Engineer: What surface does this minibinder cover on its target, a pili assembly chaperone N-terminal domain-containing protein from Xanthomonadaceae?

Analyst: An exposed strand edge, the hydrophobic side chains beside it, and the nearby N-terminus. Every structure and binding effect here, however believable, is computed rather than measured.

Engineer: The target sequence is: MQVSPLAQTINPSKNNGSLTVANTSNEKKEYQIQAYKWILVDGKQSRTPVDAIRFAPSSFYLDGGKSQVVRFINSETSSAELAYRVVVKEKNVKKLETTGVEPVFNMNFPIFWRASDRATVTAKSSGSTIVLRNASPITAQIANLNYGSHRRDGLVGYLLPGEEMIISKGNATSVRALINGVATELVIE

The starting binder, our first reference, is: MFKFKIGGAYLTVNLSNYKKSGISKEEALRIAREAKEKFKKENGLEDYEDDEEIENDFIDEDDE

Folding the sequences together gives this model.
Amino acid sequence: MQVSPLAQTINPSKNNGSLTVANTSNEKKEYQIQAYKWILVDGKQSRTPVDAIRFAPSSFYLDGGKSQVVRFINSETSSAELAYRVVVKEKNVKKLETTGVEPVFNMNFPIFWRASDRATVTAKSSGSTIVLRNASPITAQIANLNYGSHRRDGLVGYLLPGEEMIISKGNATSVRALINGVATELVIE
Amino acid sequence: MFKFKIGGAYLTVNLSNYKKSGISKEEALRIAREAKEKFKKENGLEDYEDDEEIENDFIDEDDE
């Protein structure tokens, strides 16, 4: 299964977008798409089903090697960032008896509506740990995380507004990362 | 069911027919990891580190 793009940020002037699902297998598959509101509950990421995002189509079959463009419209409006998780679920078409084990995929990825990508993350020492906190109203994508002797290349994860992430301090005197693609050095307080 | 965090995304690999197949958990995990690596290639995620294997419960949900 291939999904493109695996993350999107859409300007609030637009209420729509698209993604492509491809069946990269040799077998016919069924696909279902659902959206969830992405929220922080008691300091933890959570998601709730939402009807505000409508997909066309939301369910479809693809023969092996075929693809489907899926269009979507968001009926929710806000002056703040709107953050969602989109799930593309792959299912086998009903089979009679089989002895084979075949993997099917469920892919969960973000879509944002926001006008600014500028997020602010703070670093605070707490005993043997560093607490990274998103101190802005914009979700912070963290990539290429580097502190002390620790290195995490590539996309590490996301901090929702007000979310915290705990990392081991070790000998770190600062934290470096890409925050929404911007090279950033954080002084540990 | 095998759940992988690839950067900020989650990939769940479900093995259809697992319960009927009689394969071991070790073999099922091997198949799921191979499927994950193939998925990463197809989606341009080879440079992304897997954060961890979050869950190793095998679920044959009778997906049929």
């Amino acid at each position: 299964m291939q999904v493109s793009p695996l993350a999107q940020t859409i300007n609030p002037s637009k209420n729509n977008g698209s993604l492509t699902v491809a069946n990269t297998s040799n077998e016919k598959k069924e696909y279902q798409i659902q959206a969830y509101k992405w929220i922080l509950v008691d300091g933890k990421q959570s998601r709730t089903p939402v009807d505000a995002i409508r997909f066309a189509p939301s369910s479809f079959y693809l023969d092996g090697g075929k693809s489907q463009v899926v269009r979507f419209i968001n009926s929710e409006t806000s002056s703040a960032e709107l953050a969602y998780r989109v799930v593309v679920k792959e299912k086998n078409v009903k089979k009679l008896e089989t002895t084979g084990v075949e993997p099917v995929f469920n892919m969960n990825f973000p879509i944002f509506w926001r006008a600014s990508d500028r997020a602010t993350v703070t670093a605070k020492s707490s005993g043997s740990t560093i607490v990274l906190r998103n101190a802005s109203p914009i979700t912070a994508q963290i990539a290429n995380l580097n502190y002390g002797s620790h290195r995490r290349d590539g996309l590490v994860g996301y901090l929702l507004p007000g979310e915290e992430m705990i990392i081991s301090k070790g000998n770190a005197t600062s934290v470096r990362a890409l925050i929404n693609g911007v090279a950033t050095e954080l002084v540990i307080e | 069911m095998f759940k992988f965090k690839i950067g900020g995304a989650y990939l769940t690999v479900n093995l259809s027919n697992y319960k009927k197949s009689g394969i071991s958990k070790e073999e099922a995990l091997r198949i799921a990891r191979e499927a994950k690596e193939k998925f990463k290639k197809e989606n341009g995620l080879e440079d992304y580190e897997d954060d961890e294997e979050i869950e190793n419960d095998f679920i044959d949900e009778d997906d049929e």

How do they fit together?

Analyst: The binder's second strand pairs with target Glu102 through Asn108. Its helix covers target Pro103, Phe105 and Met107, and its acidic residues meet target Arg152.

Engineer: How does the binder replacement N43S change affinity?

Analyst: It probably lowers it, by the predictions. At the end of the binder's helix, Asn43 hydrogen-bonds to the backbone of target Met1 and Val3 and rests against Gln2 and Leu6. Serine only grazes this region, apparently too short to keep those bonds.

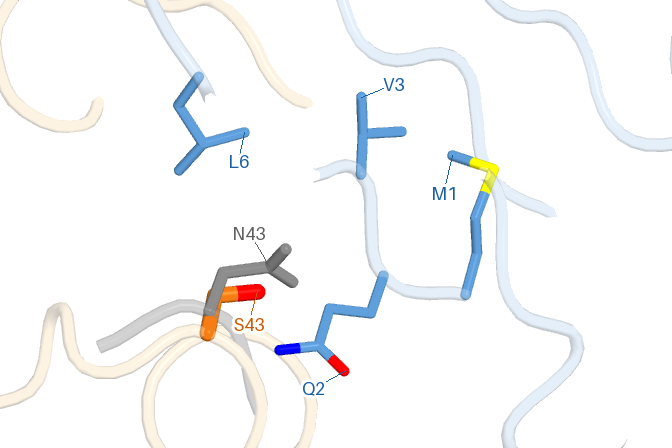
N43S beside target Met1, Gln2, Val3 and Leu6, with the old side chain gray, the new one orange and target residues blue. The close-ups each come from a single predicted structure, whose polar contacts are dashed; only those that persist from model to model count as bonds in the text.

Engineer: Describe how the I23V, A35I, F39M mutant binds compared with the reference.

Analyst: More weakly, the predictions say. Binder loop residue Ile23 ordinarily touches target Val101, while helix residues Ala35 and Phe39 cover the patch around target Phe105. The mutant has no reliable modelled placement, so contacts cannot tell us which replacement matters.

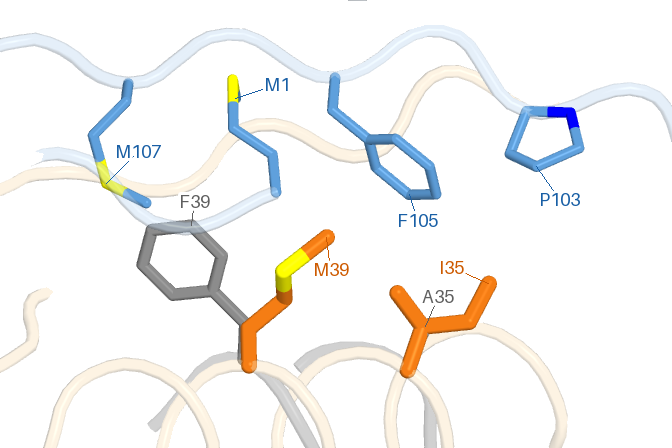
F39M and A35I with target Met1, Pro103, Phe105 and Met107.

Engineer: Does E42D strengthen binding?

Analyst: No, predicted binding stays about the same. The shorter acid keeps this helix position's hydrogen bonds to target Gln2 and Thr24, although binder Leu11 slips off target Met107. The reference stays.

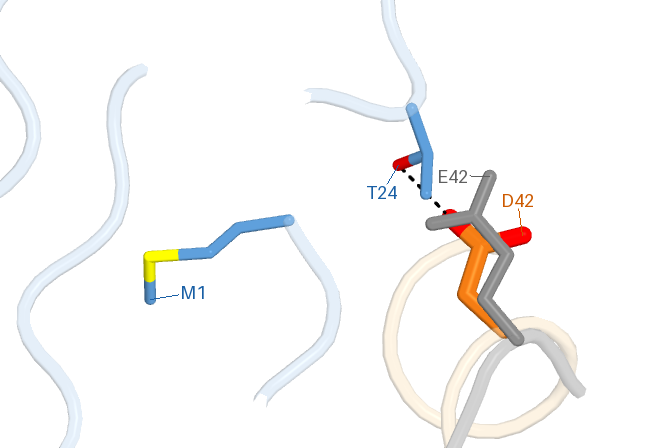
E42D with target Met1 and Thr24.

Engineer: Tighter or looser after G8I, A35M and E64L?

Analyst: Looser, as modelled. In the binder's loop, Ile8 trades glycine's backbone bond to target Arg85 for contact with Leu6, Ala7, Leu155 and Tyr158. Binder Met35 covers the same residues as alanine, and terminal Leu64 reaches target Tyr36 and Arg47. But binder Ser16 loses hydrogen bonds, and Lys5 sits near the like-charged target Arg152. Those costs may outweigh the added hydrophobic contact.

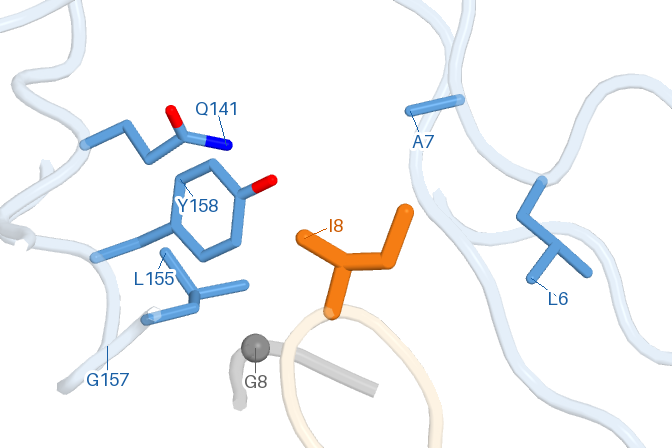
G8I among target Leu6, Ala7, Leu155 and Tyr158.

Engineer: What's the binding outcome of N17F, A35S and F39Y?

Analyst: A large predicted reduction. Binder loop residue Asn17 bonds to the backbone of target Thr98 and Gly100, which a phenylalanine side chain cannot do. The other replacements bring hydroxyls to the hydrophobic patch. Either could hurt, but the modelled arrangement is too uncertain to say.

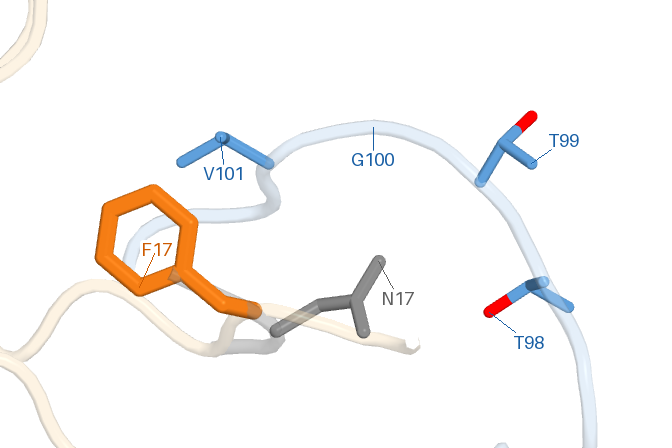
N17F near target Thr98, Thr99, Gly100 and Val101.

Engineer: What do S16P, N43V and L45Q do to affinity?

Analyst: They are expected to lower it. Binder Ser16 pairs with target Glu102 and bonds to Asn92, whereas proline, lacking both a backbone NH and a hydroxyl, merely leans on Val104. Binder Val43 loses the bonds to the target's N-terminus, and Gln45 hardly reaches target Leu6, which leucine covered. Each loss could contribute.

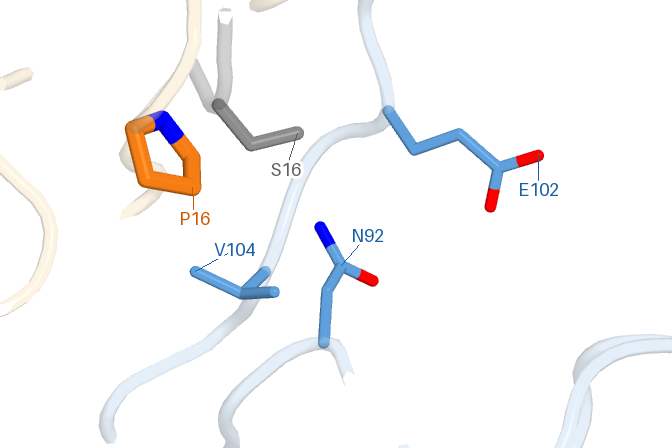
S16P with target Asn92, Glu102 and Val104.

Engineer: How does the L11Y mutant compare with the reference?

Analyst: It is predicted to bind about equally, so the reference stands. On the pairing strand, leucine touches target Phe105 and Met107, and tyrosine keeps only Met107. Binder Gly8, Tyr10 and Asn17 lose hydrogen bonds, while Gly7 gains one with target Leu155, perhaps partly compensating.

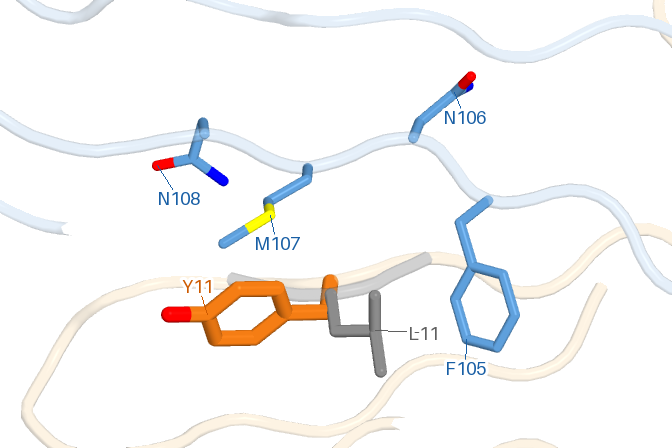
L11Y beside target Phe105, Asn106, Met107 and Asn108.

Engineer: Does D47N strengthen binding?

Analyst: No, computed binding is about the same, and it is not kept. Binder loop residue Asp47 only brushes target Asp153, and asparagine makes no lasting contact, so this charge seems to matter little.

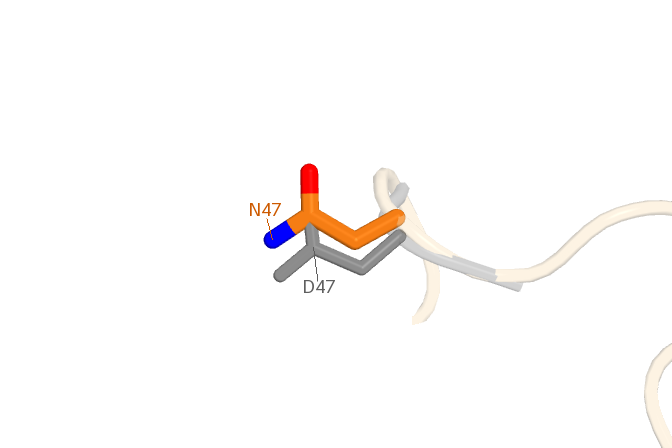
D47N, with no target residue close enough to be drawn.

Engineer: Tighter or looser with Y10V, N14P and E49D?

Analyst: Looser, in the predictions. Binder Tyr10 and Asn14 pair with the backbone of target Asn108 and Val104. Valine and proline both lose that pairing, and binder Thr12 between them loses its bond to target Asn106. Binder Asp49 keeps the salt bridge to target Arg152, so the disrupted strand is the likelier cause.

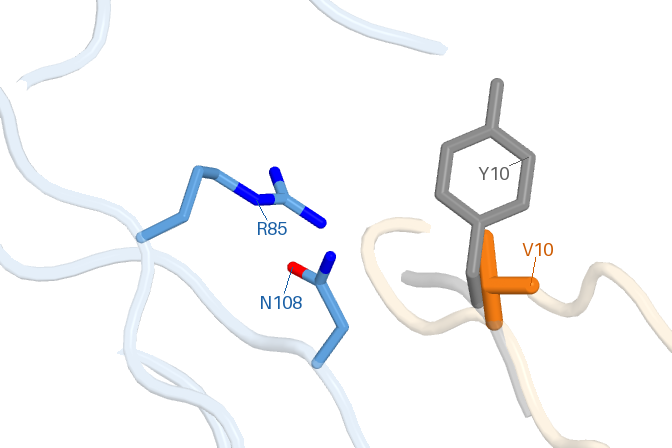
Y10V with target Arg85 and Asn108.

Engineer: What comes of L15Y, A35W and N43W?

Analyst: A large drop in predicted binding. Binder Leu15 ordinarily lies against target Val101 and Pro103, Ala35 against Pro103 and Phe105, and Asn43 against the N-terminus. Bulky rings might crowd these sites, but no dependable complex emerges to show it.

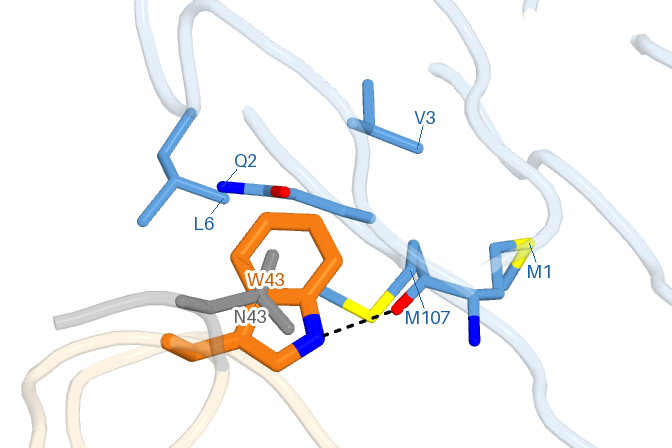
N43W with target Met1, Gln2, Val3, Leu6 and Met107.

Engineer: How do Y10D, T12E and L29V change affinity?

Analyst: They probably raise it, as computed, and this mutant becomes the reference. Binder Asp10 keeps the pairing with target Asn108 and adds salt bridges to Arg47 and Arg85. Binder Glu12 still pairs with target Asn106, and helix position 29 makes no sustained target contact with either residue. Charge complementarity is a plausible explanation, though no mutant isolates Y10D.

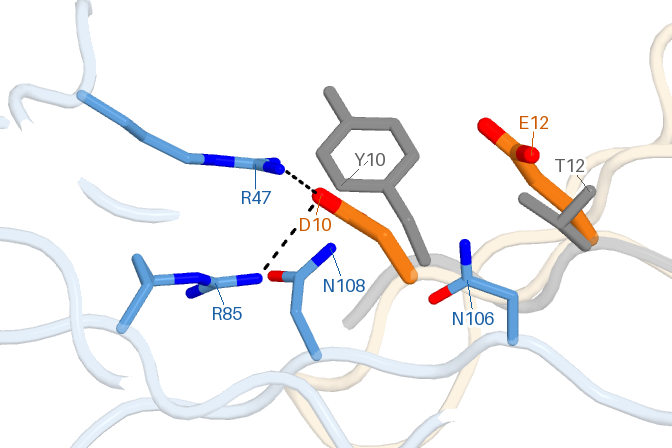
Y10D and T12E with target Arg47, Arg85, Asn106 and Asn108.

Engineer: Describe how E42D binds when made on this reference.

Analyst: More tightly, by prediction, so it is carried forward. Aspartate keeps the bonds to target Gln2 and Thr24 but gives up one to Met1. Binder Lys38 now bonds to the backbone of target Thr24, and Ser16 settles against target Asn92. The same replacement was neutral earlier, so its effect seems to depend on background, and the contacts don't clearly explain why.

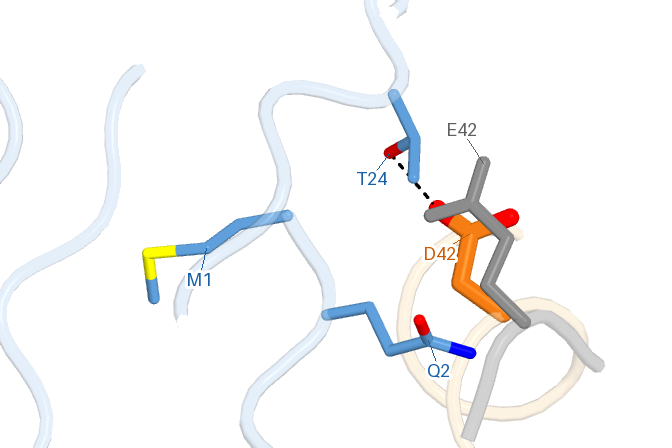
E42D with target Met1, Gln2 and Thr24.

Engineer: Do E12Q, K20Y and L45K strengthen binding?

Analyst: No, modelled binding weakens. Binder Gln12 still pairs with target Asn106, Lys45 still touches target Leu6, and position 20 loses only a glancing contact with target Lys95. Binder Ser16 and Ile31 lose packing against target Asn92 and Val101. The mutant is also more positive, which may suit this arginine-bearing surface poorly, but the cause is unclear.

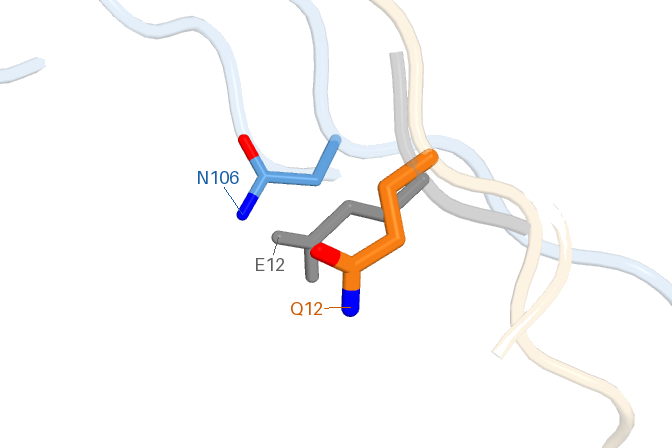
E12Q beside target Asn106.

Engineer: Tighter or looser after A9V?

Analyst: Tighter, as predicted, making this the new reference. At the start of the binder's pairing strand, alanine only skims the target, while valine nestles against Leu6 and Met107. Binder Asp10 and Glu12 also gain packing, though Phe4, Leu11 and Ser16 lose some. Valine suits strands and probably fills a hydrophobic gap.

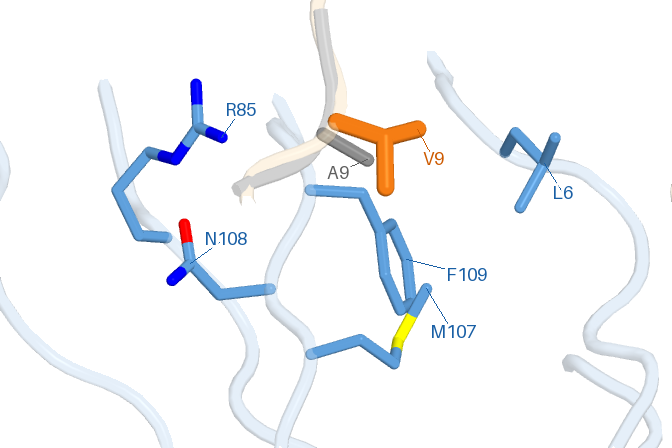
A9V among target Leu6, Arg85, Met107, Asn108 and Phe109.

Engineer: What's the binding outcome of N43D?

Analyst: A predicted reduction. Aspartate retains contact with target Gln2 and the bond to Val3, but loses the Met1 bond and the Leu6 contact. It matches asparagine in size yet lacks the amide's hydrogen-bond donor. Together with the serine result, that suggests both reach and amide chemistry matter.

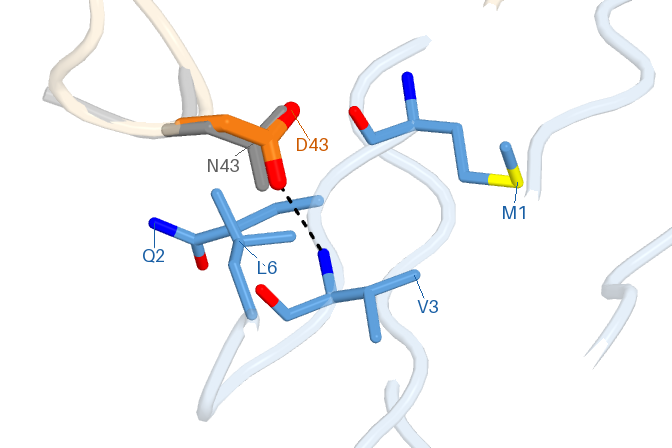
N43D with target Met1, Gln2, Val3 and Leu6.

Engineer: Which design is best overall?

Analyst: The one carrying A9V, Y10D, T12E, L29V and E42D. It is predicted to bind far better than the start, with a confidently modelled interface. Its sequence is: MFKFKIGGVDLEVNLSNYKKSGISKEEAVRIAREAKEKFKKDNGLEDYEDDEEIENDFIDEDDE

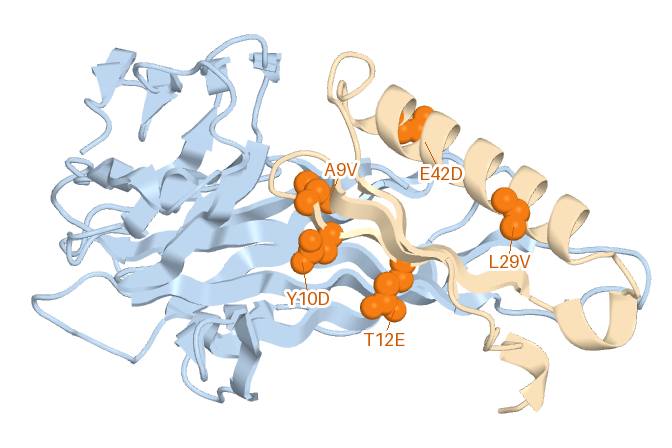
The whole final complex, with the target pale blue, the binder pale orange and side chains that differ from the start as orange spheres.

Engineer: So what does this target want from a binder?

Analyst: The predictions favor unbroken backbone pairing from binder positions 10, 12, 14 and 16 to target Asn108, Asn106, Val104 and Glu102. Hydrophobic side chains at binder positions 9, 11, 13, 15, 35 and 39 cover target Val101, Pro103, Phe105 and Met107, with valine preferred to alanine at 9.

Around that core, the favored design places acids at 10 for target Arg85 and at 49 and 51 for target Arg152. Binder Ser16 and Asn17 supply hydrogen bonds at one end, and Asp42 and the amide of Asn43 hold the target's N-terminal region at the other.

The predictions argue against serine or aspartate at 43. Less certainly, since these came in combinations, they disfavor proline in the pairing strand and bulkier or more polar residues on the helix face over target Phe105.